Designing a binder for an edge of charge and grease

The chemical problem here was a mixed surface. The target, a DUF3253 domain-containing protein from Alphaproteobacteria, offers a site rich in positive charge, with a small greasy patch and exposed backbone close by. A binder has to answer the charges, cover the patch and satisfy the polar groups, all from one small three-helix scaffold. Structures and outcomes alike came from a prediction model, not from measurement, and may not reflect real binding.

Target sequence: MNDNNETTDPAEAPGTAESATTRDPVADAILACLAAAKPGGSASPEDVARTVAEVRRKPSDPPDLWRRYLPAVKQQAISLARAGSIQVLRKGKPVDDPAHVKGIIRYRLPA
Starting binder sequence: SVYDYLPLEFKNSEELIEAIENLHDFYDEGKLSLDTVKSFLREYYKKGKDDPEVMSTIKSLNYLIGVPLEEVSN

Modelled complex:
């Protein structure tokens, strides 16, 4: 159907098949946090949310701004895990269904 | 017993992280009181405070149960 000729976007660059990478800044933050960890290392959703908050923080924002990004982090992590770009871990092991986890979780790049 | 999964000695940080995750799971299942959870978490903090992944896991637990880090990091 469409594909377009437009190759760029402001807040997001649609839209077509132009870019080989994700354009969601939260998904990018997840990948960056994991790439900065030691080899085989992991990060929590809350650590990612804190990183996102610090990039976006305004002087009037409260110290717990990061909590507002946590739902977006968790949603993007599910999408990345379904695509095979990260793993969602419980007790050191990848889960089969990243959309339905409970308890403490961590994220890791696949081996 | 739940306490078999909550040791006080660890070979490495991965075992400590697993114990912290177990601690939260048992609390969420109603098998441990909040005071017992805080007591174990204070011990785990002492053993893991220099490991960023352990501290990240402790902070996840504190967030999920609504306990500020100050109560366990004395």
């Amino acid at each position: 159907m469409n594909d377009n000729n437009e190759t760029t976007d402001p807040a997001e660059a649609p839209g077509t098949a132009e870019s080989a990478t994700t354009r969601d800044p939260v998904a990018d933050a997840i990948l960056a946090c994991l790439a900065a960890a030691k080899p085989g290392g992991s990060a929590s959703p809350e650590d990612v949310a804190r990183t996102v908050a610090e990039v976006r923080r305004k002087p009037s924002d409260p110290p717990d701004l990061w909590r507002r990004y946590l739902p977006a982090v968790k949603q993007q992590a599910i999408s990345l895990a379904r695509a095979g770009s990260i793993q969602v871990l419980r007790k050191g092991k990848p889960v089969d269904d990243p959309a339905h986890v409970k308890g403490i979780i961590r994220y890791r790049l696949p081996a | 017993s739940v306490y078999d999964y909550l040791p006080l000695e660890f070979k490495n940080s991965e075992e400590l992280i697993e114990a912290i995750e177990n601690l939260h799971d048992f609390y969420d299942e109603g098998k441990l009181s909040l005071d017992t959870v805080k007591s174990f978490l204070r011990e785990y903090y002492k053993k893991g405070k220099d490991d960023p992944e352990v501290m990240s896991t402790i902070k996840s637990l504190n967030y999920l149960i609504g306990v500020p880090l100050e109560e366990v990091s004395n």

In the starting model, two binder helices met the target. On helix 1, Glu18, Glu21, Asn22 and Asp25 gathered around the target's Arg90 and Lys91, while His24 lay against its Gly103 and Ile104. On helix 3, Glu53 met the target's Gly41 and Ser42, Ser56 and Thr57 hydrogen-bonded to its Arg106, and Leu61 and Leu64 covered Ile104. Tyr63 sat among the target's Glu46, Trp66, Arg67 and Leu70. This was the first working design.

The first design carried Glu53Asp/Ser56Ala, both on helix 3. Under this variant, interaction with the target was predicted to be strongly disfavoured. Glu53 had touched Gly41 and bonded to the backbone of Ser42; Asp53 formed a salt bridge with Arg106 instead. Ala56 lost the hydrogen bonds Ser56 had made to Ser44, Asp47 and Arg106, probably because it has no polar side-chain group. The working design stood.

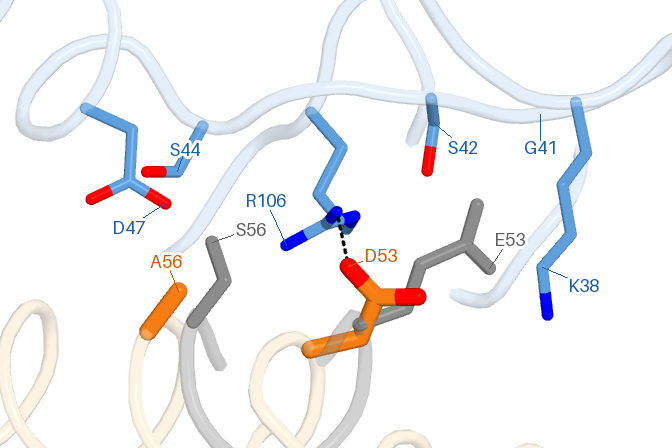
Glu53Asp/Ser56Ala beside the target's Lys38, Gly41, Ser42, Ser44, Asp47 and Arg106, with the old side chains gray, the new ones orange and the target's residues blue. Throughout, dashed lines are the polar contacts of just the one model drawn; only those that persist from model to model count as bonds in the text.

Next came His24Glu on helix 1 with Glu53Lys on helix 3. The pair presumably made the binder far inferior to the working design. His24 had rested on Gly103 and Ile104, and Glu53 had held the Ser42 backbone. The model could not place the new complex reliably, so no new contacts could be read. Lys53 would bring positive charge towards an already basic site, a plausible part of the trouble. Neither swap was kept.

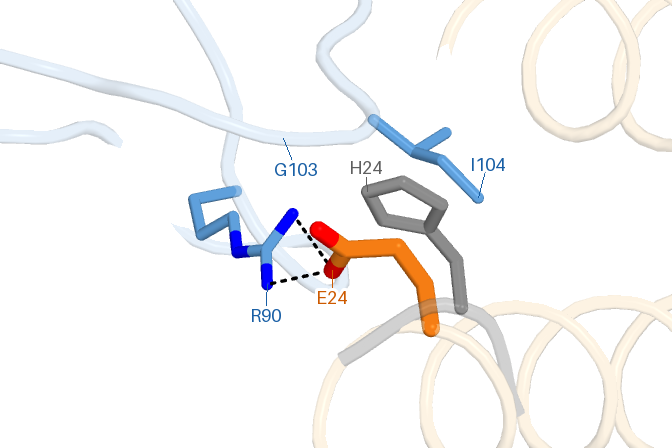
His24Glu beside the target's Arg90, Gly103 and Ile104.

The following design joined Glu53Gln to Leu61Tyr, both on helix 3. Its predicted effect on binding was clearly unfavorable, and large. Gln53 kept polarity but gave up the negative charge of Glu53, while Tyr61 replaced a purely greasy side chain that had covered Ile104. The predicted placement was again too uncertain to show which change mattered more. The working design was unchanged.

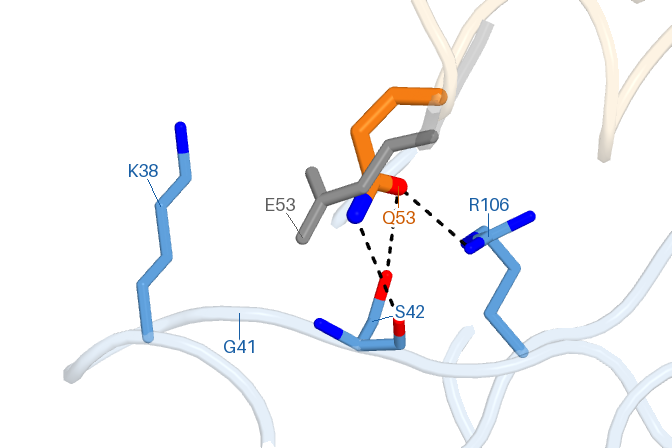
Glu53Gln beside the target's Lys38, Gly41, Ser42 and Arg106.

Asp25Tyr on helix 1 was then paired with Leu61Met on helix 3. In this binder, the pair was predicted to reduce binding sharply. Asp25 had made salt bridges with Arg90 and Lys91, which an uncharged tyrosine cannot do; that loss may have weighed heavily. Met61 was still hydrophobic, but without a trustworthy pose its contact with Ile104 could not be judged. Both swaps were dropped.

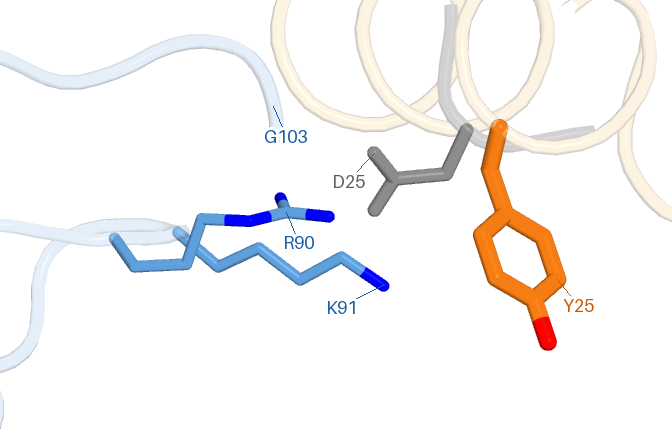
Asp25Tyr beside the target's Arg90, Lys91 and Gly103.

Glu14Lys on helix 1 and Thr57Tyr on helix 3 were tried together. With them in place, the working design was expected to remain the better binder, by a plain margin. Position 14 had no steady target contact before or after. Tyr57 lay against Ile104 and Arg106 but lost Thr57's hydrogen bond to Arg106. Glu18 and Glu21 also lost contacts around Lys91 and Ile104, perhaps because the larger ring shifted the fit. The original pair stayed.

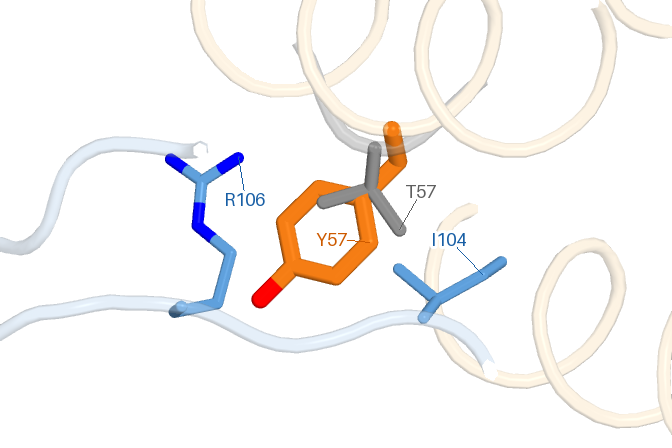
Thr57Tyr beside the target's Ile104 and Arg106.

Another helix 3 pair was Thr57Gly/Leu61Phe. The short version: likely much worse binding. Phe61 still covered Ile104, as Leu61 had. Gly57, however, had almost no contact with Ile104 or Arg106, and the hydrogen bond to Arg106 was gone, as expected for a residue with no side chain to offer. That loss may explain much of the drop, though the pair was not separated. The working design held.

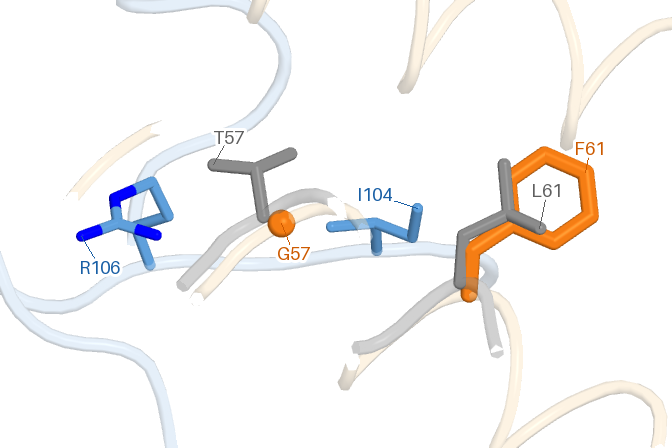
Thr57Gly/Leu61Phe beside the target's Ile104 and Arg106.

Glu18Asp on helix 1 was combined with Leu61His on helix 3. Under this variant, interaction with the target was predicted to be strongly disfavoured. Glu18 had lain along Lys91, and the shorter Asp18 kept the charge with less reach. His61 put a polar ring where Leu61 had met Ile104, a likely mismatch. The model gave no dependable arrangement for either new residue, and neither went forward.

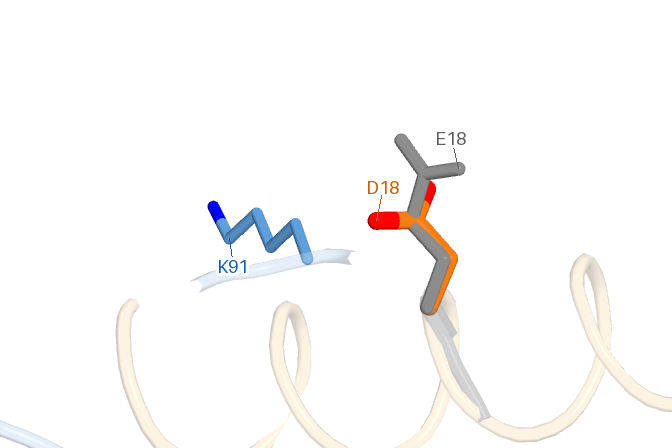
Glu18Asp, laid onto the earlier design's pose, beside the target's Lys91.

The next design held Asp25Glu on helix 1 and Tyr63Trp on helix 3. Together they presumably made the binder far inferior to the working design. Glu25 kept the negative charge that had paired with Arg90 and Lys91, but was longer. Trp63 kept an aromatic ring but was bulkier than the tyrosine that had nestled among Glu46, Trp66, Arg67 and Leu70. Size may have been the problem in both places, though the uncertain pose left this untested. Asp25 and Tyr63 remained.

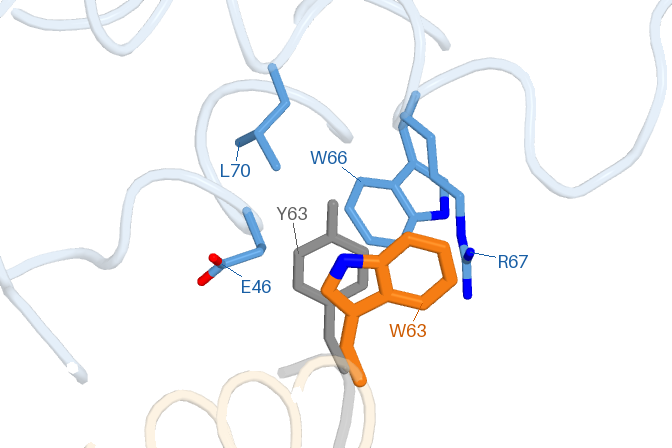
Tyr63Trp, laid onto the earlier design's pose, beside the target's Glu46, Trp66, Arg67 and Leu70.

Two helix 1 neighbours changed next, as Asn22Asp/His24Trp. The predicted effect on binding was unfavorable, and large. On paper the contacts looked sound: Asp22 gained a salt bridge with Lys91 in place of Asn22's hydrogen bond, and Trp24 still covered Gly103 and Ile104. Thr57 lost its touch on Ile104, but that seems too small to account for the fall. The contacts left this result largely unexplained, and the working design stayed put.

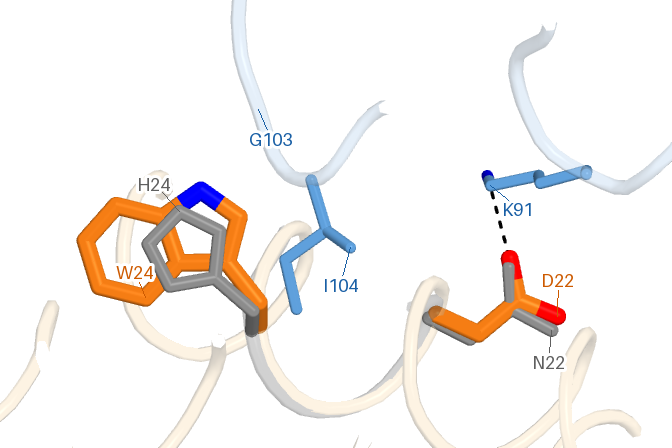
Asn22Asp/His24Trp beside the target's Lys91, Gly103 and Ile104.

His24Gln on helix 1 then met Glu53Tyr on helix 3. In this binder, the two swaps were predicted to reduce binding greatly. Gln24 removed the ring that had covered Gly103 and Ile104. Tyr53 removed the acid that had bonded to the Ser42 backbone, putting bulk in place of charge, which probably suited this basic edge poorly. No reliable new contacts were available to divide the blame. His24 and Glu53 were retained.

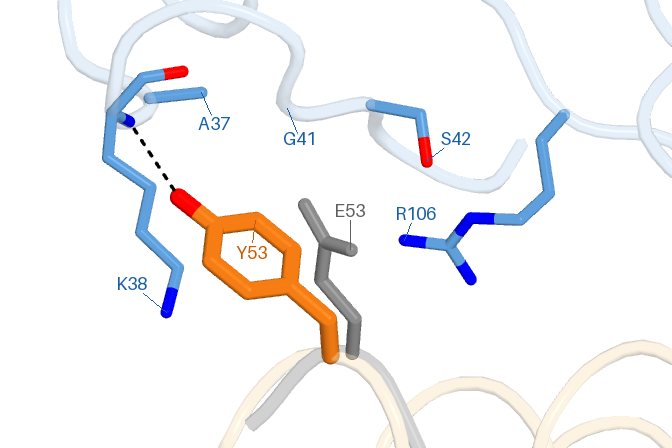
Glu53Tyr beside the target's Ala37, Lys38, Gly41, Ser42 and Arg106.

Glu21Val/Asn22Ser followed, side by side on helix 1. Against this pair, the working design was expected to be much the better binder. Val21 still touched Lys91 and Ile104, but could not keep Glu21's hydrogen bond to the Lys91 backbone. Ser22 kept a hydrogen bond to Lys91, and Glu53 gained one to Ser42. The lost polar and charged character at position 21 is a reasonable suspect. Neither swap was adopted.

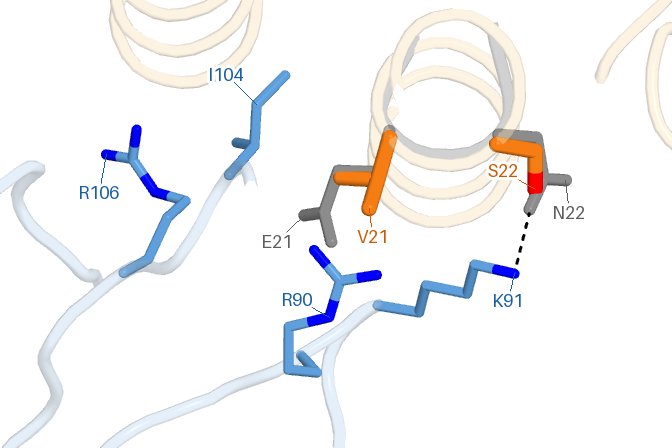
Glu21Val/Asn22Ser beside the target's Arg90, Lys91, Ile104 and Arg106.

Phe10Pro, in a loop, was tried with Leu16Phe on helix 1. The short version: likely better binding. Neither position had steady target contact before or after, so any benefit was indirect. Elsewhere, Ile17 came to rest on Arg106, Glu21 gained a salt bridge with Arg90, and Asn22 lay against Lys91, while Thr57 lost its contact with Ile104. A small shift of the helices might account for this. Both swaps were carried forward into a new working design.

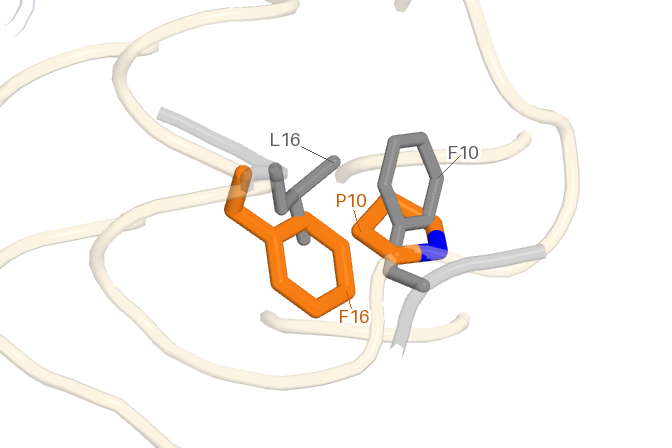
Phe10Pro/Leu16Phe, with no target residue close enough to be drawn.

On that background, Ser56Gln/Tyr63Trp changed two helix 3 positions. Under this variant, interaction with the target was predicted to be strongly disfavoured. Gln56 kept hydrogen bonds to Asp47 and Arg106 and bonded to the Ser44 backbone; Trp63 touched the same four residues as Tyr63. But Glu53 lost its salt bridge with Lys38 and its hydrogen bond to Ser42, possibly because the bulkier side chains disturbed the fit. The working design kept Ser56 and Tyr63.

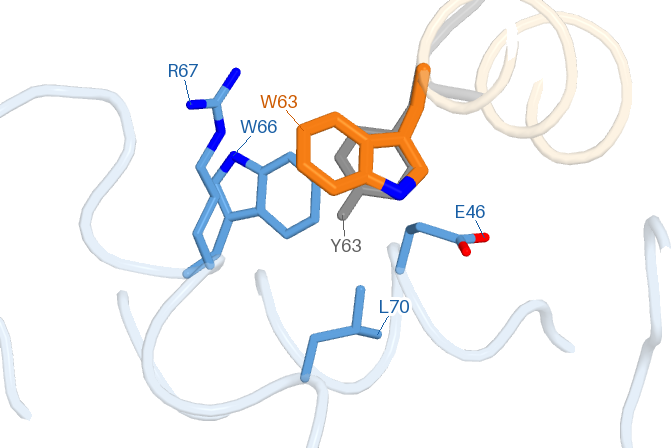
Tyr63Trp beside the target's Glu46, Trp66, Arg67 and Leu70.

Leu61Ile/Asn62Leu came next, again on helix 3. The pair presumably made the binder superior to the working design. Ile61 covered Ile104 much as Leu61 had, greasy against greasy. Position 62 had no steady target contact with either residue, and Ser60 lost its touch on Ile104. Little in the contacts explained the gain, and the two swaps could not be told apart. Both joined the working design.

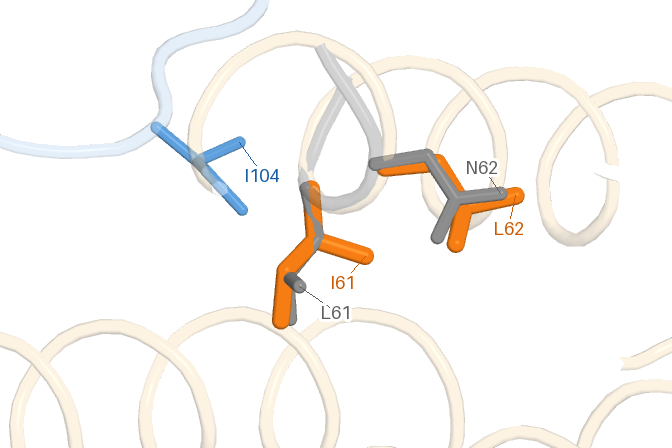
Leu61Ile/Asn62Leu beside the target's Ile104.

Glu18Ile on helix 1 was paired with Thr36Ile on helix 2. The predicted effect on binding was favorable. Ile18 still lay against Lys91, perhaps using the greasy part of that long side chain, although the acid was gone. Position 36 had no steady target contact in either form. Glu21 lost its salt bridge with Arg90, so the gain came despite a lost charge pair. Both swaps were taken up, without a way to apportion credit.

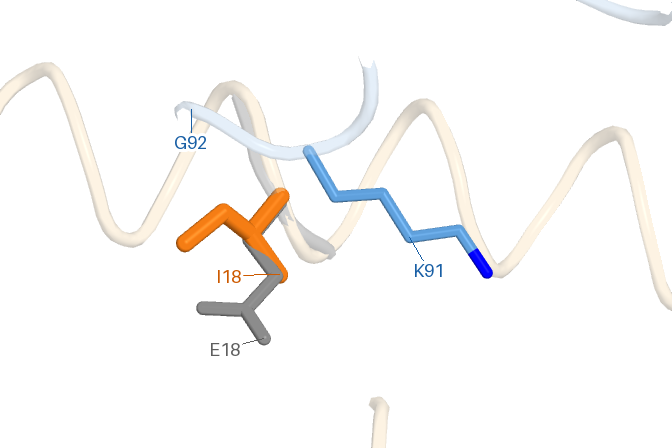
Glu18Ile beside the target's Lys91 and Gly92.

Glu53Met/Ile61Lys then altered two helix 3 contacts. In this binder, the pair was predicted to reduce binding severely. Glu53 had held Lys38 by a salt bridge and Ser42 by hydrogen bonds, and uncharged Met53 could not replace the former. Lys61 put a charge where Ile61 had met greasy Ile104. Both are plausible faults, but the model settled on no dependable pose. The working design stayed as it was.

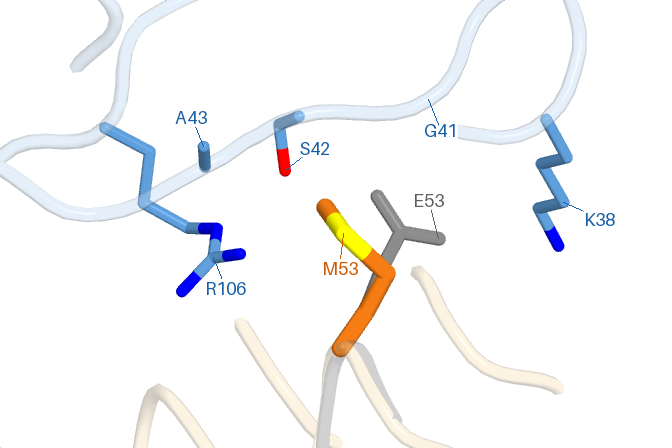
Glu53Met, laid onto the earlier design's pose, beside the target's Lys38, Gly41, Ser42, Ala43 and Arg106.

The overall best was therefore the design carrying Phe10Pro, Leu16Phe, Glu18Ile, Thr36Ile, Leu61Ile and Asn62Leu, predicted to bind far better than the start, with a confidently modelled interface.

Final binder sequence: SVYDYLPLEPKNSEEFIIAIENLHDFYDEGKLSLDIVKSFLREYYKKGKDDPEVMSTIKSILYLIGVPLEEVSN

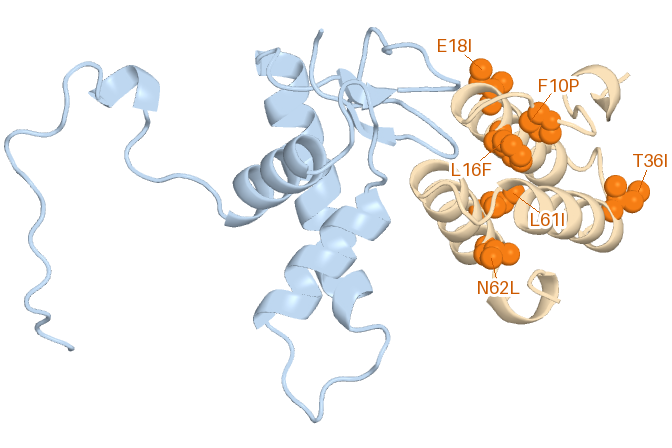
The whole final complex, target pale blue and binder pale orange, with the side chains that differ from the start as orange spheres.

What this target wants, as far as the predictions go, is a binder whose two contacting helices do different jobs. On helix 1, they favor acids at 21 and 25 facing Arg90 and Lys91, Asn at 22, and His at 24 near Ile104. Position 18 need not be acidic: Ile was accepted there. On helix 3, they favor Glu at 53 for Lys38 and Ser42, small hydroxyl residues at 56 and 57 for Arg106, a compact greasy residue at 61 against Ile104, and Tyr at 63 in its mixed pocket.

The predictions advise against replacing Glu53, since all five substitutes appeared in much weaker designs, and against polar or charged residues at 61. Even Phe and Met at 61 came with losses, so greasiness alone was not enough. Trp at 63 fared badly in both pairings. Because every design changed two positions at once, these remain leanings rather than proofs. Residues away from the target also deserve attention, since swaps there accompanied every gain.